The target is the tail assembly chaperone, or possibly one domain of it.

Target sequence: MAKSFKIQLNPTFQSAVEIPRVGGDPMRVTFTFKAFDRLAMARIFDKWKEQGEEMLKQMREDTENDNPWSMEKLTTKEIELQASQLKDVVDGWGFSDEFNDENIEALVGTAVSVTDAIMEQYHEAYARARKGN

Starting binder, a nanobody numbered sequentially from its first residue: EVQLQASGGGFVQPGGSLRLSCAASGAISNVYYEGWFRQAPGKEREFVSAIFLDGGISHYYADSVKGRFTISRDNSKNTVYLQMNSLRAEDTATYYCAWLGWGRNGLNSIYWGQGTQVTVSS

Every structure and every effect on binding described here is computed, not measured in a laboratory.

The first round makes two swaps in the nanobody's third binding loop (CDR3), L100P and I110L. Together they are predicted to impair binding severely, so the starting design remains the current lead. There, binder Leu100 packs against target Met59 and Leu74, while Ile110 packs against target Leu74 and Glu78 and its backbone hydrogen-bonds to Glu78. With the swaps, the model finds no dependable placement. Proline's rigid ring may disturb the loop, though the pair cannot be separated.

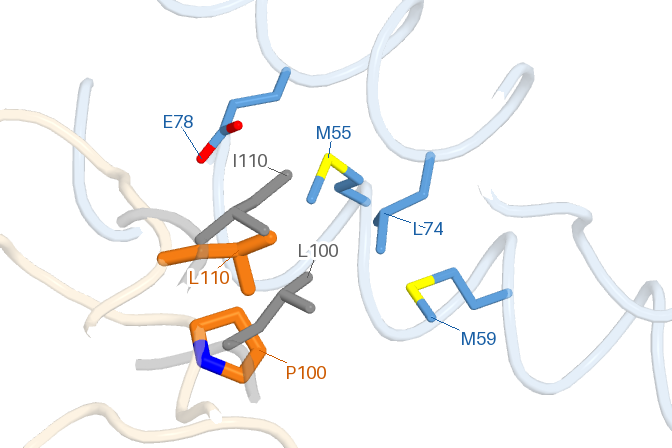
L100P and I110L in the binder, old side chains gray and new ones orange, near target Met55, Met59, Leu74 and Glu78 in blue. Only one of the repeated predictions is pictured each time, with dashes for its possible hydrogen bonds; only those that persist from model to model count as bonds in the text.

The next round combines F52V and D54V in the second loop (CDR2) with W102Y in CDR3. The trio is predicted to impair binding severely, and none of it is kept. In the current lead, binder Phe52 covers target Leu56, Met59, Arg60 and Thr63; Asp54 forms a salt bridge with target Arg60; Trp102 packs on target Lys49, Gly52 and Glu53. The variant has no reliable docked arrangement. One likely cost is D54V, since valine has no charge to pair with the arginine.

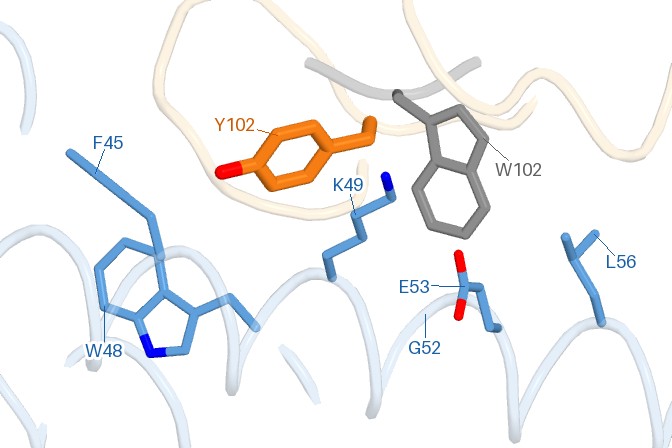
W102Y in the binder, beside target Phe45, Trp48, Lys49, Gly52, Glu53 and Leu56.

Y33R in the first loop (CDR1) and L107Y in CDR3 come next. This pair, too, is predicted to impair binding severely, leaving the lead untouched. Binder Tyr33 had packed on target Met59, and Leu107 on target Trp48, Gln85 and Met119. No trustworthy interface replaces those contacts. Arginine's charge probably suits the greasy surface of Met59 poorly, but the tyrosine at 107 may be equally to blame.

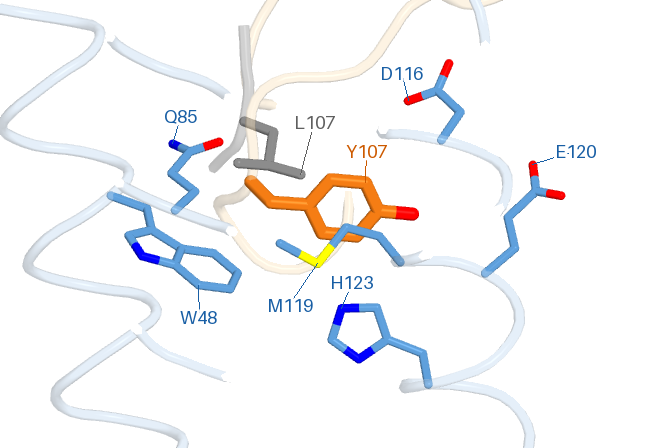
L107Y in the binder, with target Trp48, Gln85, Asp116, Met119, Glu120 and His123.

The following round pairs D54N in CDR2 with S109Y in CDR3. It is predicted to improve binding, and both swaps are carried forward. Binder Asn54 gives up the salt bridge but still packs on target Leu56 and hydrogen-bonds to target Arg60 through both side chain and backbone. Ser109 had scarcely met the target; Tyr109 packs on target Val112 and Asp116 and hydrogen-bonds to Asp116. The larger, still polar tyrosine plausibly helps by reaching a new patch, though the gain belongs to the pair.

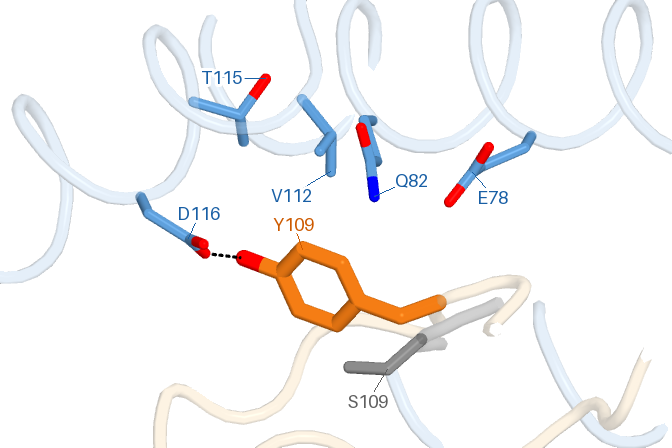
S109Y in the binder, near target Glu78, Gln82, Val112, Thr115 and Asp116.

S58G in CDR2 and Y109I in CDR3 are tried together on the new lead. The prediction is a severe impairment, so Ser58 and Tyr109 stay. Binder Ser58 had hydrogen-bonded to target Arg60, and Tyr109 to target Asp116. Both replacements lack a polar side chain, so both bonds would be lost, a reasonable explanation for a variant whose docking the model cannot settle.

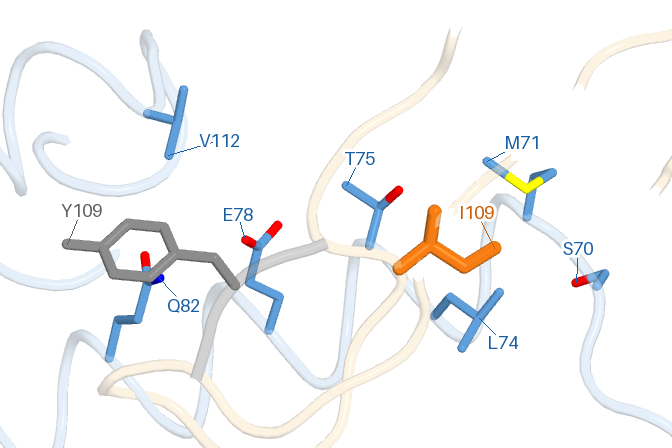
Y109I in the binder, laid onto the earlier design's pose, near target Ser70, Met71, Leu74, Thr75, Glu78, Gln82 and Val112.

Three conservative swaps follow: Y32F and Y33F in CDR1, and I110V in CDR3. Combined, they are predicted to impair binding, and the lead stands. Yet binder Phe32 still packs on target Leu56, Phe33 on target Met59, and Val110 keeps both the packing and the backbone hydrogen bond of Ile110. Other contacts shift modestly in both directions. The contacts do not explain the loss.

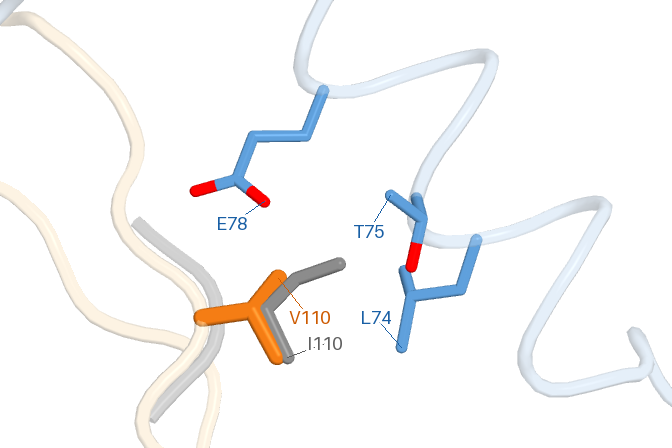
I110V in the binder, against target Leu74, Thr75 and Glu78.

The next trio is Y32E in CDR1, F52L in CDR2 and I110N in CDR3. It is predicted to impair binding severely and is dropped. All three original side chains face largely hydrophobic parts of the target: Tyr32 meets Leu56, Phe52 spans Leu56 to Thr63, and Ile110 meets Leu74. Putting a charge at 32 and a polar amide at 110 probably weakens that packing, and the variant yields no dependable pose.

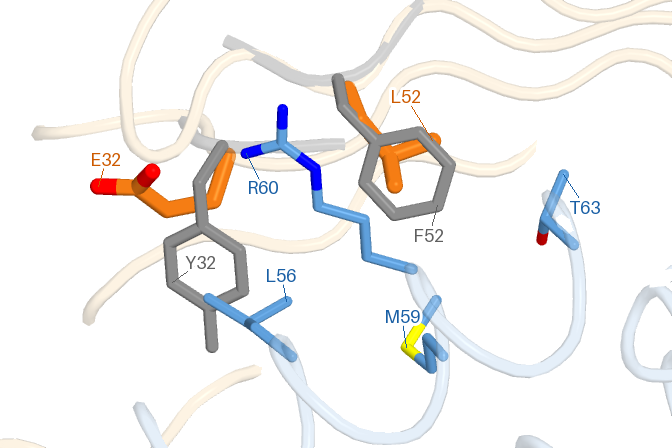
Y32E and F52L in the binder, near target Leu56, Met59, Arg60 and Thr63.

Y33D, F52S and L107I are then made together, one in each binding loop. The round is predicted to impair binding severely, and the lead is again retained. Aspartate and serine replace two aromatic side chains that packed on target Met59 and its neighbors, and this loss of hydrophobic surface is the likelier problem. L107I is a gentler change beside target Trp48 and Gln85, but without a confident complex its own effect stays unknown.

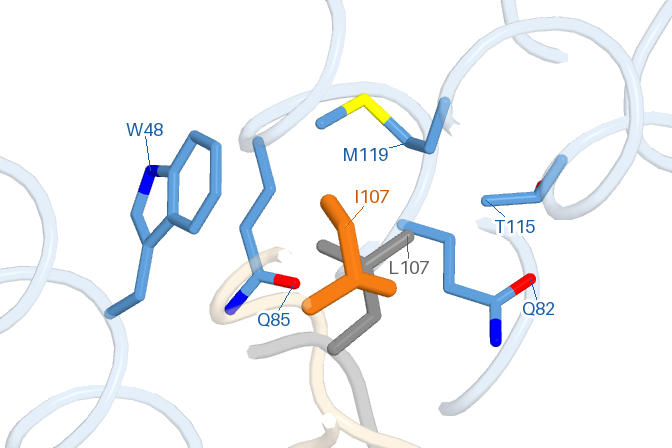
L107I in the binder, near target Trp48, Gln82, Gln85, Thr115 and Met119.

Next, F52D in CDR2 joins L107Y in CDR3. Binding is predicted to be severely impaired, and neither swap survives. Binder Phe52 had packed across target Leu56, Met59, Arg60 and Thr63, and Leu107 against target Trp48 and Gln85. Aspartate could in principle attract Arg60, but it offers little to the hydrophobic neighbors, which may explain why no stable interface is predicted.

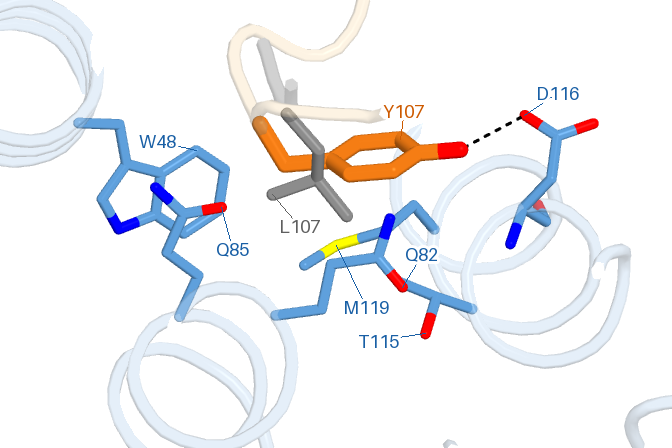
L107Y in the binder, with target Trp48, Gln82, Gln85, Thr115, Asp116 and Met119.

Two CDR3 swaps, W102R and N108F, form the next round. They are predicted to improve binding greatly, and both enter the current lead. Binder Trp102 had packed on target Trp48 and Lys49; Arg102 keeps Lys49 and adds a side-chain hydrogen bond to the backbone of target Phe45. Asn108 had only a backbone hydrogen bond to target Gln82. Phe108 keeps it and packs on target Lys49, Gly52 and Leu81. That added hydrophobic contact is a plausible source of the gain, which the pair shares.

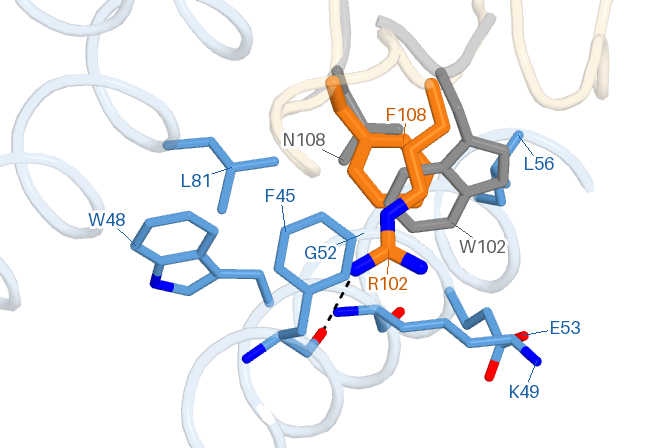
W102R and N108F in the binder, near target Phe45, Trp48, Lys49, Gly52, Glu53, Leu56 and Leu81.

L100F, L107I and Y109N now alter three CDR3 positions. The set is predicted to impair binding, so all three are set aside. Binder Phe100 trades target Leu56 for Gly52 and Leu81, and Ile107 even gains contacts with target Gln82 and Thr115. Asn109, however, loses the packing of Tyr109 and its hydrogen bond to target Asp116, keeping only a bond to Gln82. Asparagine's smaller side chain is a likely weak point.

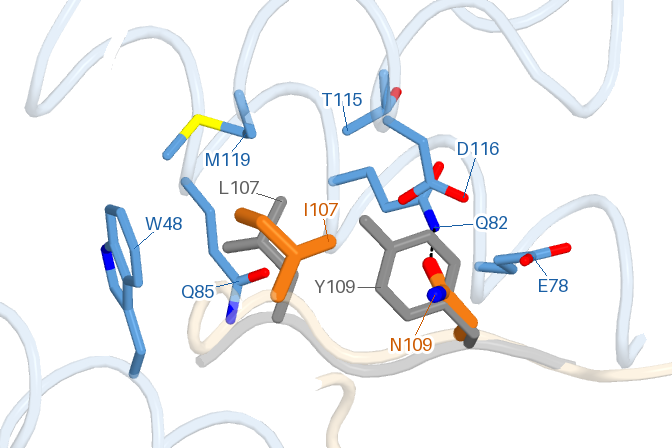
L107I and Y109N in the binder, near target Trp48, Glu78, Gln82, Gln85, Thr115, Asp116 and Met119.

Y32F in CDR1 and R102A in CDR3 are tested next. The pair is predicted to impair binding, and Tyr32 and Arg102 remain. Binder Phe32 keeps its packing on target Leu56. Ala102 keeps nothing: the hydrogen bond to target Phe45's backbone and the packing on Lys49 both vanish, and Phe108 also loses Lys49. Alanine is too short and nonpolar to replace arginine here, which probably accounts for much of the loss.

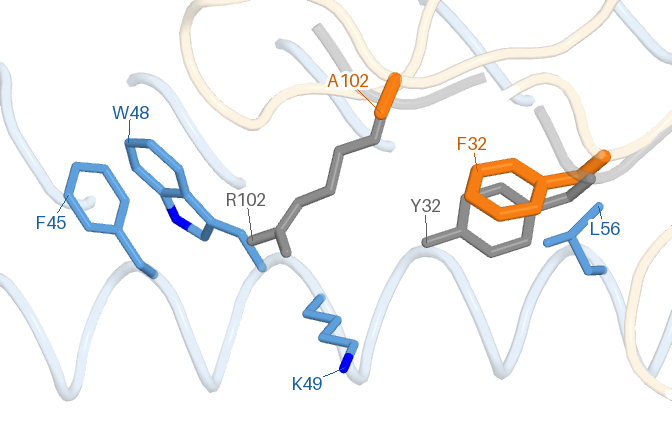
Y32F and R102A in the binder, near target Phe45, Trp48, Lys49 and Leu56.

The next three swaps, G106F, L107S and F108L, sit side by side in CDR3. They are predicted to impair binding, and the lead is unchanged. Binder Phe106 gains packing on target Gln82, Gln85 and Met119, while Ser107 exchanges hydrophobic packing for hydrogen bonds to Trp48's backbone and Gln85. Leu108 loses Lys49 and the backbone bond to Gln82, though it reaches Met55 and Leu56. Arg102 also loses its contacts. The new contacts apparently do not compensate.

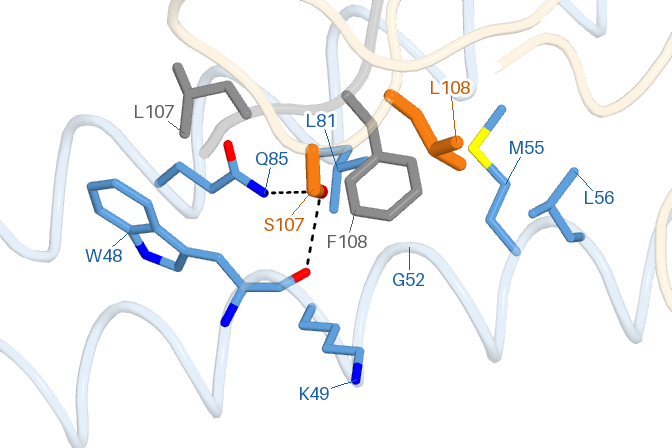
L107S and F108L in the binder, near target Trp48, Lys49, Gly52, Met55, Leu56, Leu81 and Gln85.

Y32L, F52M and L107I change one residue in each binding loop. Together they are predicted to improve binding, and all three are carried forward. Binder Leu32 packs on target Gly52 and Glu53 as well as Leu56; Met52 holds Met59, Arg60 and Thr63 and adds Leu56; Ile107 adds Gln82 to Trp48, Gln85 and Met119. These side chains remain hydrophobic while apparently fitting more of the surface. Some framework contacts are lost, and no single swap can claim the credit.

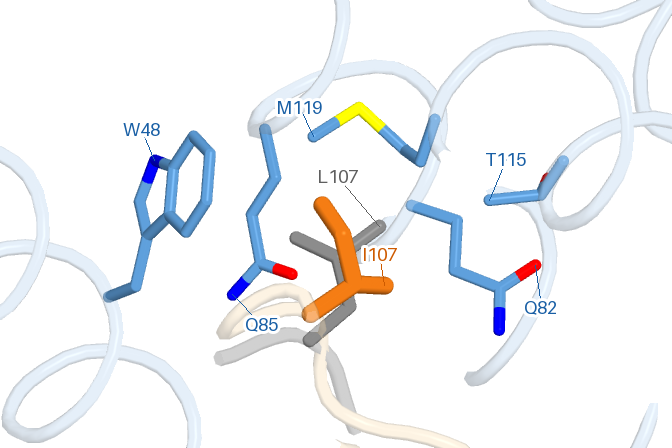
L107I in the binder, near target Trp48, Gln82, Gln85, Thr115 and Met119.

Y33W in CDR1 and I110A in CDR3 are then combined. The prediction is severe impairment, and the lead keeps Tyr33 and Ile110. Binder Trp33 exchanges target Leu56 for Leu74 while holding Met59. Ala110 retains its backbone hydrogen bond to target Glu78 but loses all side-chain packing on Leu74 and Glu78. Alanine is probably too small to fill the space isoleucine occupied.

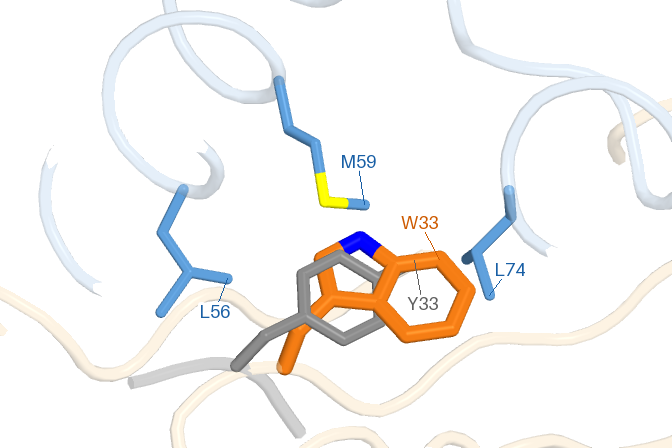
Y33W in the binder, near target Leu56, Met59 and Leu74.

F108I and Y109F, neighbors in CDR3, make up the next round. They are predicted to impair binding severely, and neither is adopted. Binder Ile108 loses target Trp48 and Lys49 and one of two backbone hydrogen bonds, the one to Gln85. Phe109 packs just as Tyr109 did, but without a hydroxyl it cannot keep the hydrogen bond to target Asp116. A new salt bridge from binder Arg104 to target Glu120 evidently does not make up the difference.

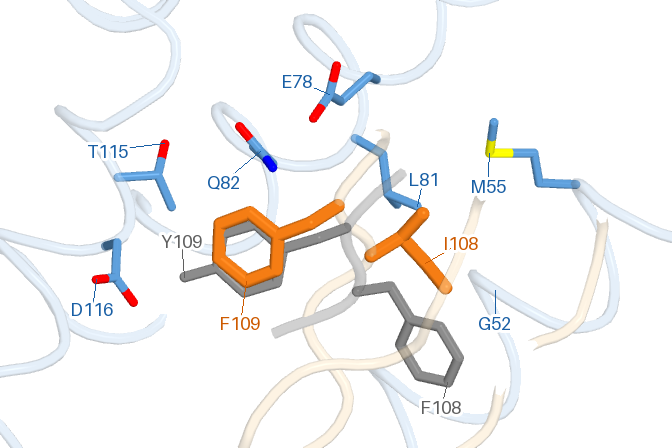
F108I and Y109F in the binder, near target Gly52, Met55, Glu78, Leu81, Gln82, Thr115 and Asp116.

L53I in CDR2 is paired with I110S in CDR3. This is predicted to impair binding severely, so the lead stays as it was. Binder residue 53 hardly meets the target either way. Ser110 keeps the backbone hydrogen bond to target Glu78 and adds one from its side chain, yet loses the packing on Leu74 and Glu78. That missing hydrophobic contact is the more plausible cost.

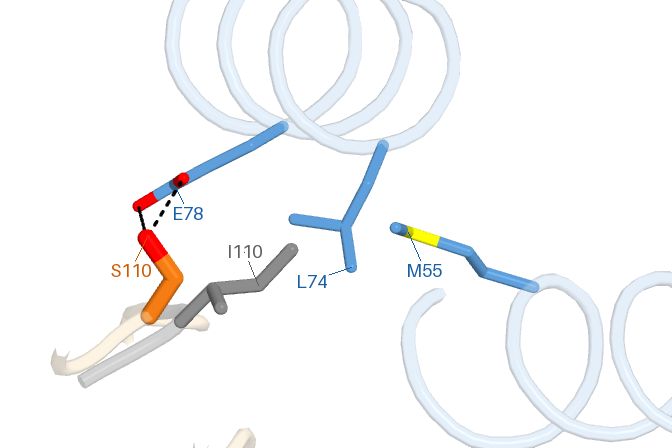
I110S in the binder, near target Met55, Leu74 and Glu78.

The overall best is the design carrying Y32L, F52M, D54N, W102R, L107I, N108F and S109Y, predicted to bind far better than the start: EVQLQASGGGFVQPGGSLRLSCAASGAISNVLYEGWFRQAPGKEREFVSAIMLNGGISHYYADSVKGRFTISRDNSKNTVYLQMNSLRAEDTATYYCAWLGRGRNGIFYIYWGQGTQVTVSS

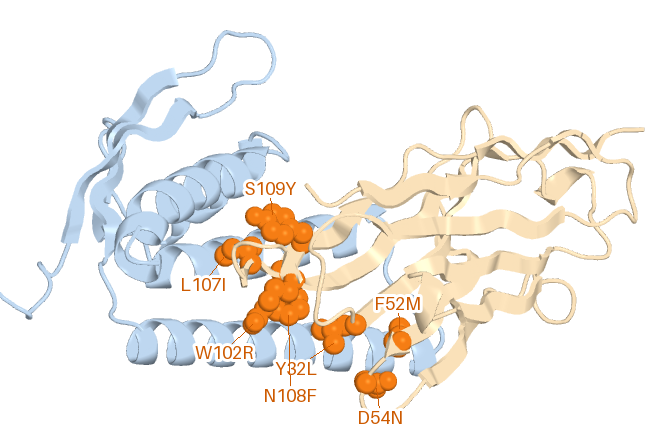
The whole final complex, with the target pale blue, the binder pale orange and the side chains that differ from the start shown as orange spheres.

The predictions favor a binder that lays hydrophobic side chains along the target's helices and adds a few well-placed polar groups. At binder position 110, isoleucine suits target Leu74 and Glu78; every replacement tried loses, always in company, and a backbone hydrogen bond alone does not seem enough. Position 108 favors phenylalanine, which spans target Trp48 to Leu81, over asparagine, leucine or isoleucine. Position 109 wants tyrosine, both for its size and for its hydrogen bond to target Asp116. Position 102 favors arginine, which reaches target Phe45's backbone.

Around target Leu56 to Thr63, the favored partners are leucine at 32, tyrosine at 33 and methionine at 52; charged replacements there appear only in losing combinations. Position 54 tolerates the change from aspartate to asparagine, though its bond to target Arg60 is absent from the final interface. Position 107 suits leucine or isoleucine, with isoleucine's value depending on its companions, while tyrosine and serine fare poorly. Since most swaps were tested together, these are preferences to test, not settled rules.